A binder for this transcriptional regulator faces a site of mixed chemistry. Methionine, leucine and alanine side chains offer nonpolar surface, but they lie among charged residues and glycine-containing loops with exposed backbone groups. The problem is to cover the greasy patches without stranding polar atoms that water would otherwise satisfy.

Target sequence: MSDVVKVVIGDRLGKGQAVARGVEAAGGVAILIPGMAADLRVGDVMHSEQADLGIAFCGSGGAGALMAANKYGYKVEHHLRSVEAGVTALRNGARVLGFGFLDTEELGRRLVEEYRRLKAEGKT

The starting design was a 92-residue minibinder: SPYNNVDLNKMSNKDYDDLYDYMDEVFEKYDAYELEEPPEEMIERAFAALGYDSSDYAAWMLFRSKGGFYLFGISKGKKIVFGAIPEKEVLQ

Modelled complex:
């Protein structure tokens, strides 16, 4: 199980479904959190599930990531506005990523691929 | 709303769960949805309506509901707000 990238996603009313499909297409496991507070629960579920990555979406691009950092000490980046910014954040060591509304299959796929590459390099 | 600049560092696990349940209850009861890219002045007005300065906040979510708005915010000082705002305070 340690070889499969486990990704927690805030799915506020379907605003995480496409990224979840992208995670699965890249061979990862997506854990979707429903509800209005989905974004804010990402840290809790990431901690309880021992997940590798957390993805949060909101208008400011960061509320769930900030909650995860405050409660659990995860390294986070927020205010992310592109797939490439997310990939760069992973390279910088962040594991909870706060995006604006960027629920796309490409995002999910690229993050899992990059995490797997980092893990192979011993940088996780 | 009981979430008037509450210190995150003083919240128990139950306090977090209560916040999340309250937010979910608001959504379900009032059919609320998050605005993806509200104009900056709407965010400023929403914070002001609750008695706060938006420049003190590191992150926010603004929700539209029937008859008004809800604002969630996390301050740079690690405090949270979550409150209802009458429509007229935001949409002048």
């Amino acid at each position: 199980m340690s070889d499969v990238v486990k990704v927690v996603i805030g799915d506020r009313l379907g605003k995480g479904q496409a990224v979840a499909r992208g995670v699965e297409a890249a061979g990862g496991v997506a854990i979707l959190i429903p509800g209005m507070a989905a974004d804010l629960r990402v840290g809790d579920v990431m901690h309880s599930e021992q997940a590798d990555l957390g993805i949060a979406f909101c208008g400011s691009g960061g509320a769930g990531a900030l909650m995860a950092a405050n409660k659990y000490g995860y390294k986070v980046e927020h205010h992310l506005r592109s797939v490439e910014a997310g990939v760069t954040a992973l390279r910088n060591g962040a594991r909870v990523l706060g995006f604006g509304f960027l629920d796309t299959e490409e995002l999910g796929r690229r993050l899992v691929e990059e995490y797997r590459r980092l893990k192979a390099e011993g940088k996780t | 709303s009981p979430y008037n600049n509450v210190d995150l560092n003083k919240m128990s696990n139950k306090d977090y769960d209560d916040l999340y349940d309250y937010m979910d209850e608001v959504f379900e009861k009032y059919d609320a949805y998050e605005l993806e890219e509200p104009p900056e002045e709407m965010i400023e007005r929403a914070f002001a309506a609750l008695g706060y300065d938006s420049s003190d906040y590191a992150a926010w979510m603004l929700f539209r509901s029937k008859g008004g708005f809800y604002l969630f915010g996390i301050s740079k000082g690690k405090k949270i707000v979550f409150g209802a705002i009458p429509e007229k305070e935001v949409l002048q």

All structures and changes in binding described here were computed, not measured. Each variant was compared with the parent sequence, meaning the best design up to that point.

## Variant 1: M61Q

M61Q was predicted to be helpful. In the binder's second strand, methionine had packed against target L40 and C58. Glutamine kept the C58 contact, exchanged L40 for A63, and hydrogen-bonded to target R12 and D39. An amide both donates and accepts hydrogen bonds, which may have suited this partly charged spot. The substitution entered the parent sequence.

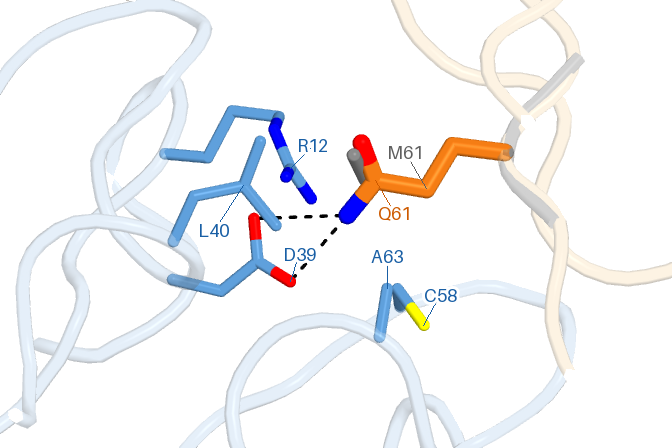
M61Q beside target R12, D39, L40, C58 and A63, with the old side chain gray, the new one orange and target residues blue. These views use one predicted model apiece and draw its polar contacts as dashes; some don't hold up in repeat predictions, and the text doesn't count them.

## Variant 2: D24M

Predicted affinity was far lower with D24M. The aspartate, in the binder's first helix, had hydrogen-bonded to the backbone of target M36 and A37 and formed a salt bridge with R41. Methionine merely rested against M36, and binder D21 also lost its bridge to R41. These losses may have contributed, but could not establish that aspartate itself was required. D24 stayed.

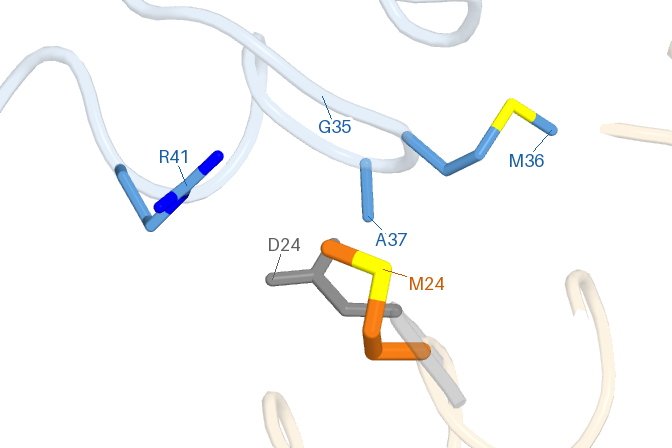
D24M with target G35, M36, A37 and R41.

## Variant 3: L8Q

L8Q scored above the parent sequence and was carried forward. The leucine, in a binder loop, had lain against target M67 and N70. Glutamine gave up M67 but added a hydrogen bond to N70, plausibly a better match for that polar residue. Binder K78 and I80 came into contact with N70 and M67, respectively, while binder Y16 lost its hydrogen bond to N70.

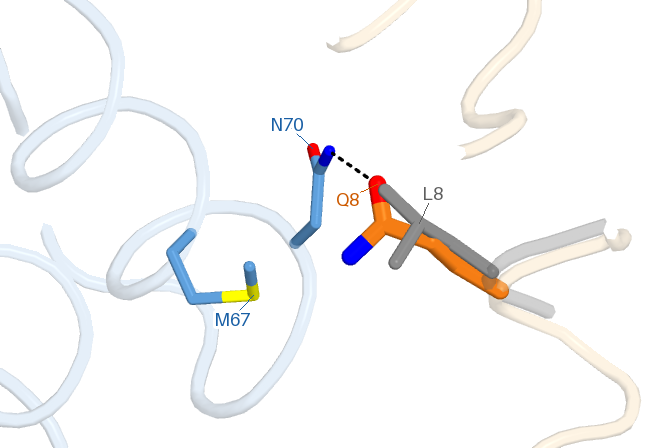
L8Q near target M67 and N70.

## Variant 4: E34M+F72H

E34M+F72H scored far below the parent sequence, and no reliable binding orientation emerged. Binder loop residue E34 had paired with target R12, touched C58 and F101, and hydrogen-bonded to the G59 backbone. F72, in the third strand, had covered target L40 and A63. Removing a charged partner or making a hydrophobic contact more polar could each have been costly, and the effects could not be separated. Neither substitution was kept.

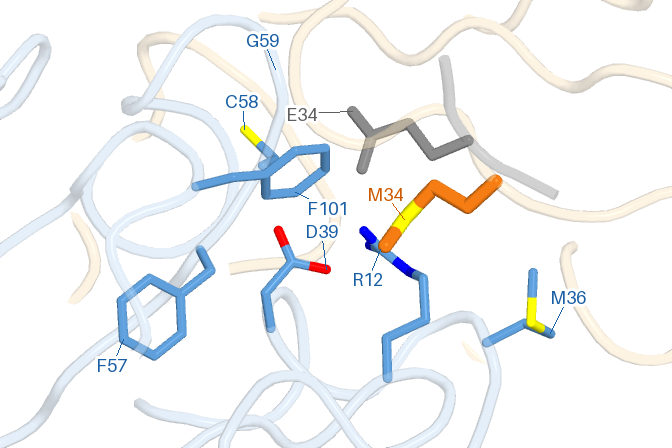
E34M, laid onto the earlier design's pose, among target R12, C58, G59 and F101.

## Variant 5: Y16D+Y20L

Y16D+Y20L was predicted to be harmful and was dropped. Both positions lay in the binder's first helix. Aspartate at 16 gained a salt bridge with target K71 but lost the tyrosine's contact with M67. Leucine at 20 still met target A37, L40 and R41, without the hydrogen bond to the L40 backbone. The new ion pair apparently did not make up for removing two aromatic rings.

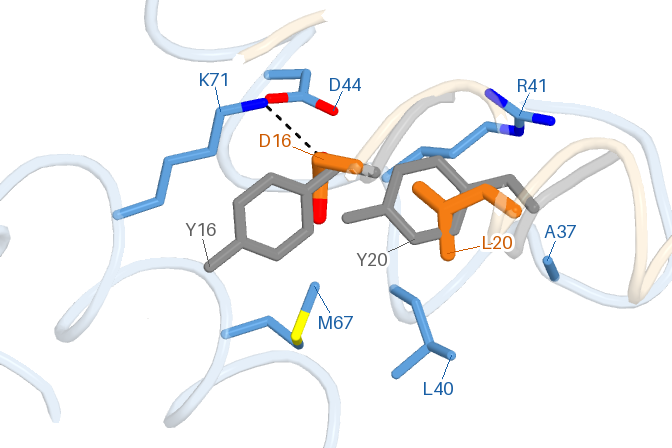
Y16D+Y20L facing target A37, L40, R41, M67 and K71.

## Variant 6: Q61L+I74W

With Q61L+I74W, predicted affinity was lower. Leucine retained target C58 and A63 but could not hydrogen-bond to R12 or D39. Tryptophan, in the binder's third strand, added target L40 and L66 to the isoleucine's contacts with A63 and M67. Either the loss of polarity at 61 or the bulk at 74 might have outweighed that wider coverage. The parent sequence stood.

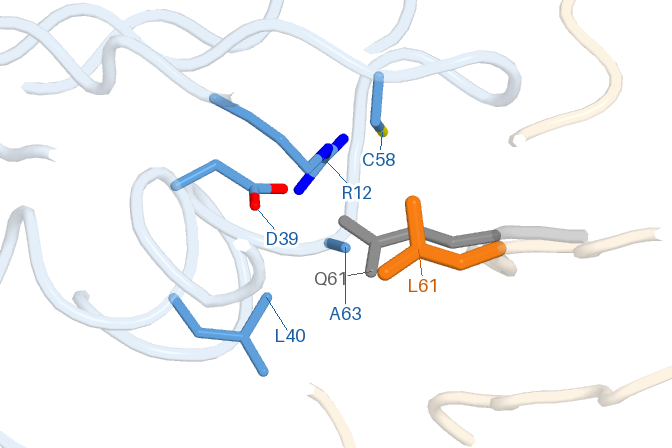
Q61L with target R12, D39, L40, C58 and A63.

## Variant 7: Y20L+E34D

The pair Y20L+E34D scored below the parent sequence and was set aside. Leucine lost contact with target A37 and the hydrogen bond to L40. Aspartate, one methylene shorter than glutamate, preserved the salt bridge with target R12 but no longer reached C58, G59 or F101. Binder D24 also lost its hydrogen bonds to the target backbone. Side-chain reach may have mattered at either substituted position.

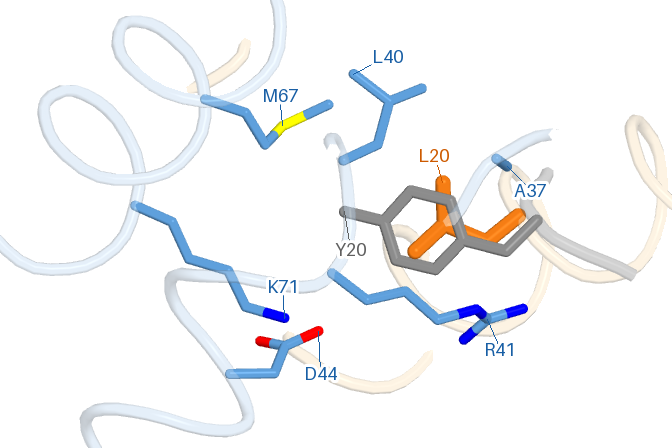
Y20L beside target A37, L40 and R41.

## Variant 8: Y20F

Y20F was predicted to be harmless, though with no clear gain it was not adopted. Phenylalanine packed against target A37, L40 and R41, as tyrosine had, and also reached M67. The hydrogen bond to the L40 backbone disappeared with the hydroxyl. This suggested that the ring supplied most of the position's value.

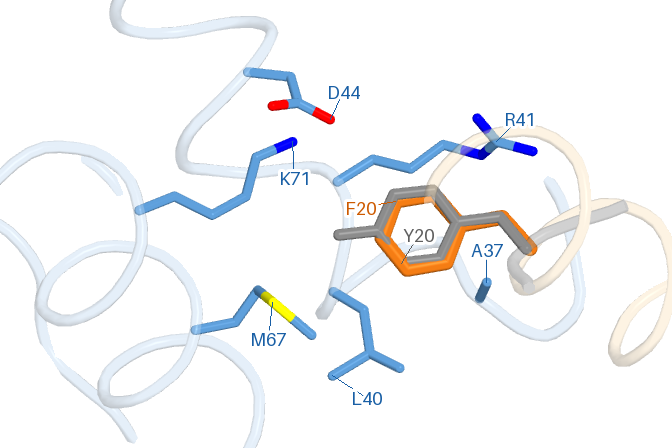
Y20F among target A37, L40, R41 and M67.

## Variant 9: Y16A+F72Y

Predicted affinity fell below that of the parent sequence with Y16A+F72Y. Alanine only grazed target K71 and left M67, which also lost its contact with binder I80. Tyrosine at 72 kept the phenylalanine's partners, target L40 and A63. Reduced packing or a hydroxyl placed in nonpolar surroundings could have been responsible. Both substitutions were discarded.

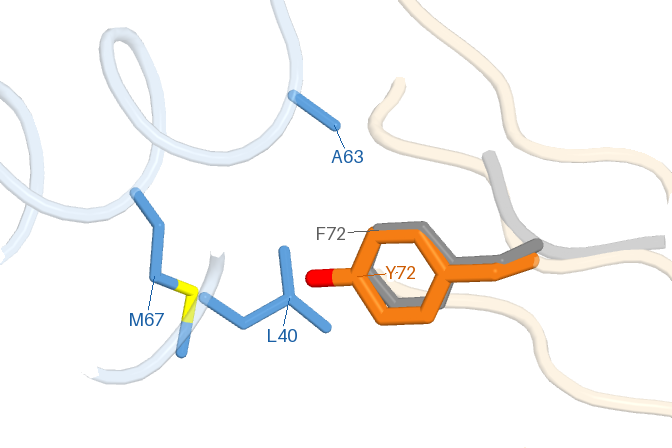
F72Y against target L40, A63 and M67.

## Variant 10: E36K

E36K left predicted affinity essentially unchanged and was not retained. In this binder loop, glutamate had formed a salt bridge with target K15 and touched F101. Lysine lost the bridge but kept the F101 contact, so the sign of the charge seemed unimportant here. Binder Q61 also lost its hydrogen bonds to target R12 and D39, casting doubt on how much those bonds contributed.

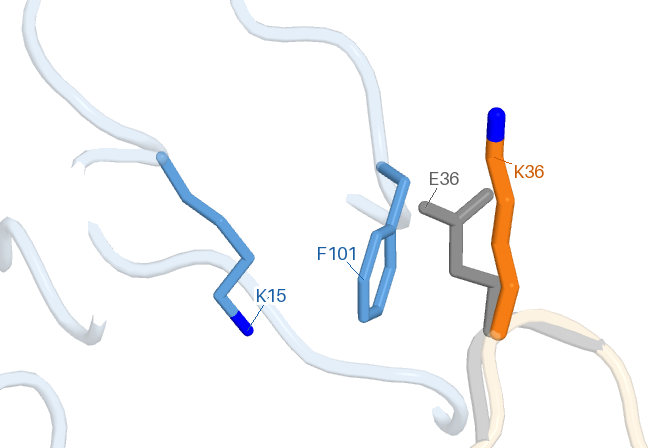
E36K near target K15 and F101.

## Variant 11: D24Y

D24Y scored about level with the parent sequence, which remained in place. Tyrosine made no persistent target contact, giving up the bonds to the M36 and A37 backbone and the bridge to R41. Binder D21 lost its R41 bridge too. Because D24M had forfeited the same polar interactions at great predicted cost, their loss alone could not account for that result. The contacts left the difference unexplained.

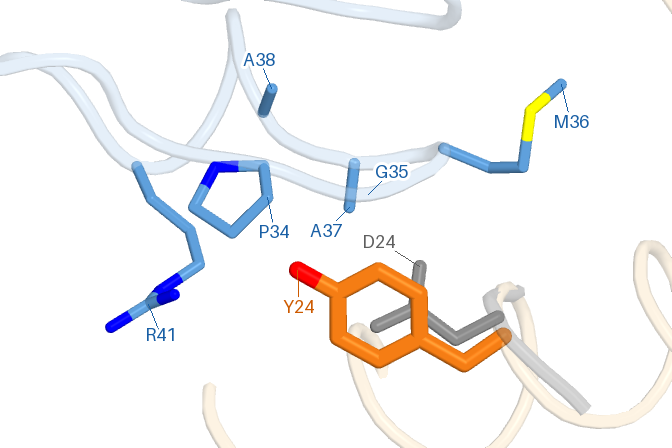
D24Y alongside target G35, M36, A37 and R41.

## Variant 12: Y20D

Y20D was predicted to be very harmful and was rejected. Aspartate formed a salt bridge with target R41 and hydrogen-bonded to the A37 backbone, but abandoned L40. Nearby, binder D21 lost its R41 bridge and D24 its backbone hydrogen bonds. Given the tolerance for phenylalanine, the likely explanation was that a small charged group could not replace a broad nonpolar face.

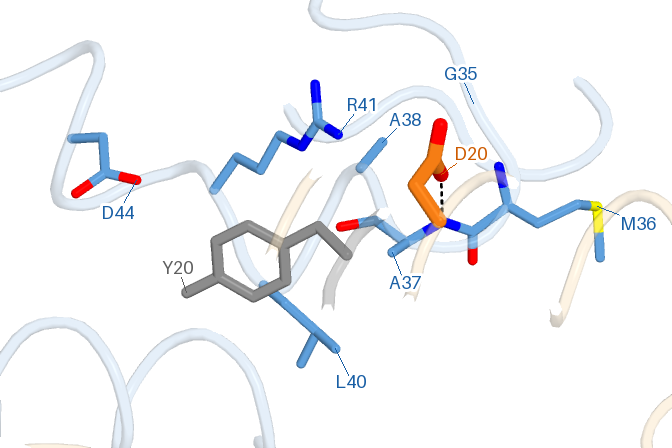
Y20D with target A37, L40, R41 and D44.

## Variant 13: F27Y+I80T

Predicted affinity was much lower for F27Y+I80T, and the pair was dropped. Tyrosine, in the binder's first helix, kept the contact with target M36 and added L13. Threonine, in the fourth strand, lost the isoleucine's hold on target M67. Each substitution put a hydroxyl where a nonpolar side chain had met a methionine, but their individual costs were unknown.

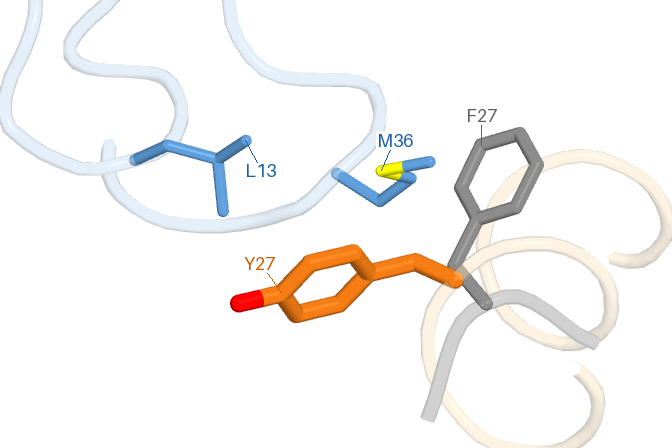
F27Y beside target L13 and M36.

## Variant 14: A59G+G77D

A59G+G77D scored above the parent sequence, and both substitutions were adopted. In the binder's second strand, alanine had packed against target G62 and A63; glycine only brushed these and S60 and L66. Binder loop position 77 had no lasting target contact before or after.

Elsewhere, binder I74 gained target L66, E34 packed against R12, and the S75 backbone hydrogen-bonded to N70. The salt bridges to target R41 and the bond from binder Q61 to R12 were lost. Removing a methyl group may have let the strands settle differently, but neither substitution could be credited alone.

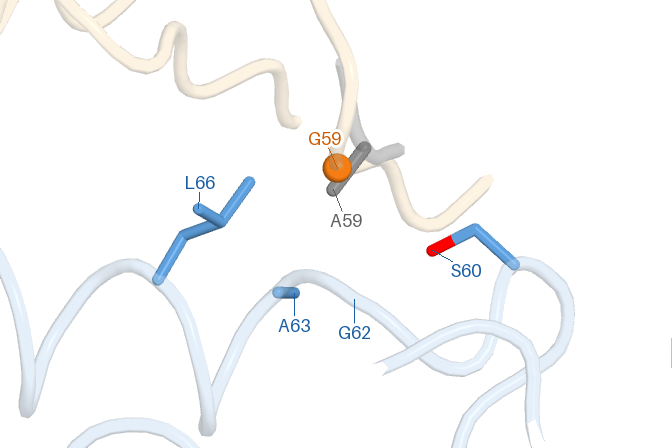
A59G facing target S60, G62, A63 and L66.

## Variant 15: Q8N

The conservative substitution Q8N was predicted to be strongly harmful. Asparagine still touched target N70 but made no hydrogen bond to it, and the bond from the binder's S75 backbone to N70 vanished too. Restored salt bridges from binder D21 and D24 to target R41 did not compensate. The shorter side chain probably could not position its amide as well, and Q8 was retained.

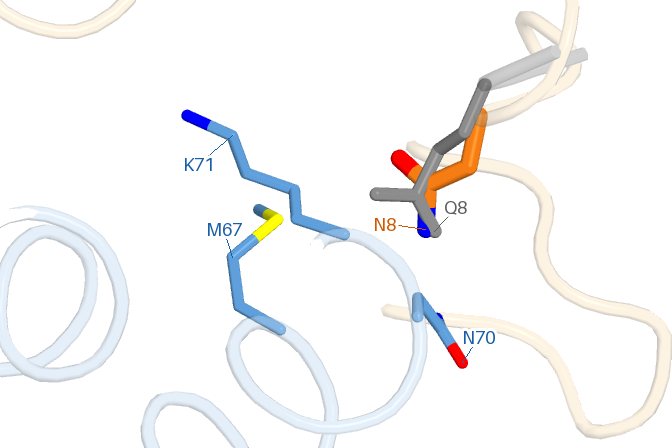
Q8N near target M67, N70 and K71.

## Variant 16: F27W+W60Q

F27W+W60Q gave lower predicted affinity and was not carried forward. Tryptophan at 27 met target M36, as phenylalanine had. Glutamine at 60, in the binder's second strand, kept a backbone hydrogen bond to target S60 but lost the indole's packing against G59 and S60. New polar contacts with target G59 and D39 arose elsewhere. The missing ring was a plausible cause, although extra bulk at 27 could not be excluded.

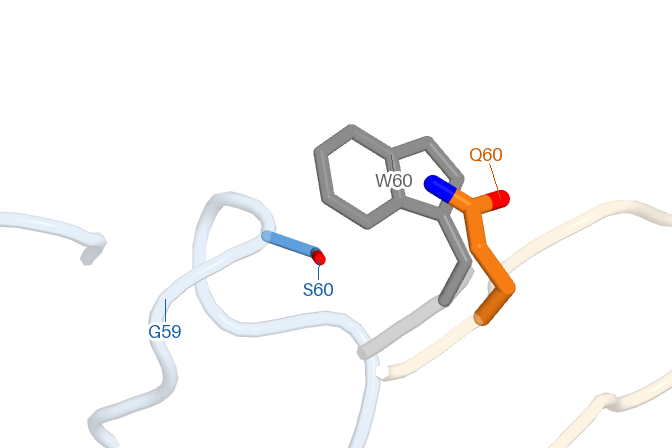
W60Q with target G59 and S60.

## Variant 17: K78R

K78R was predicted to be harmless but offered no clear advantage, so lysine stayed. Both side chains, in the binder's fourth strand, lay against target N70. Arginine added a hydrogen bond to that residue's backbone, which may only have repaid the cost of displacing water.

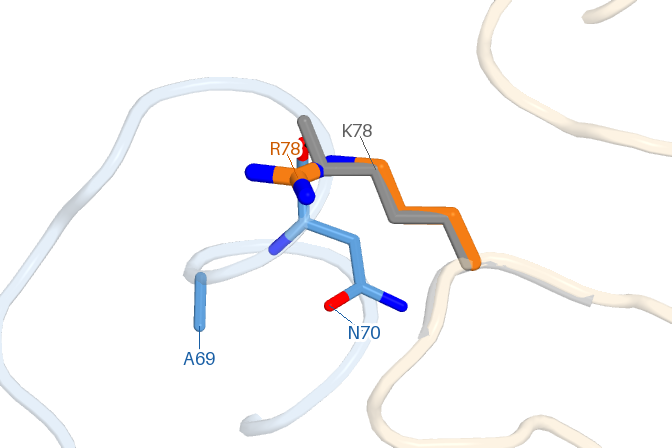
K78R beside target A69 and N70.

## The resulting design

The best design carried L8Q+A59G+M61Q+G77D. It scored far above the starting design, and its interface was modelled with confidence.

Final sequence: SPYNNVDQNKMSNKDYDDLYDYMDEVFEKYDAYELEEPPEEMIERAFAALGYDSSDYAGWQLFRSKGGFYLFGISKDKKIVFGAIPEKEVLQ

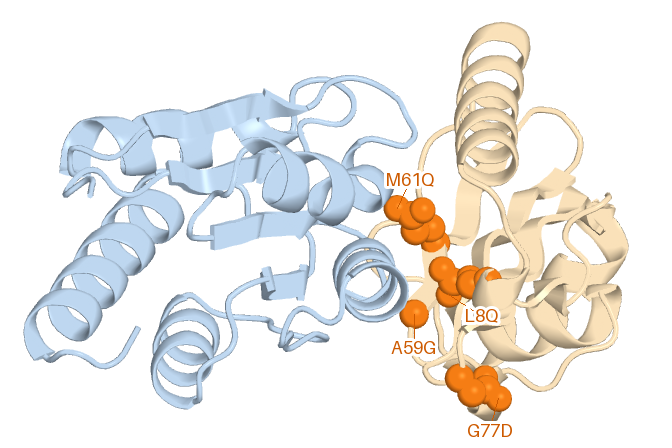
The final complex, with the target pale blue, the binder pale orange and side chains that differ from the start as orange spheres.

The predictions favored nonpolar cover for target L40, A63 and M67, with polar side chains of sufficient length alongside. The clearest preferences were an aromatic ring at binder position 20, over target A37, L40 and R41; glutamine at 8, reaching target N70; and glutamine over methionine at 61, near target R12 and D39. Glycine at 59 and aspartate at 77 were favored as a pair.

Evidence from paired substitutions, and therefore less certain, supported keeping binder E34 against target R12 and the C58 loop, W60 against target G59 and S60, and F27 against target M36. It likewise supported binder Y16, F72, I74 and I80 over the target's helical surface.

Binder positions 36 and 78 tolerated the charged alternatives tried, and position 24 accepted tyrosine but not methionine. Above all, the predictions argued against shortening the amide side chain at 8 and against trading aromatic packing at 20 for a salt bridge.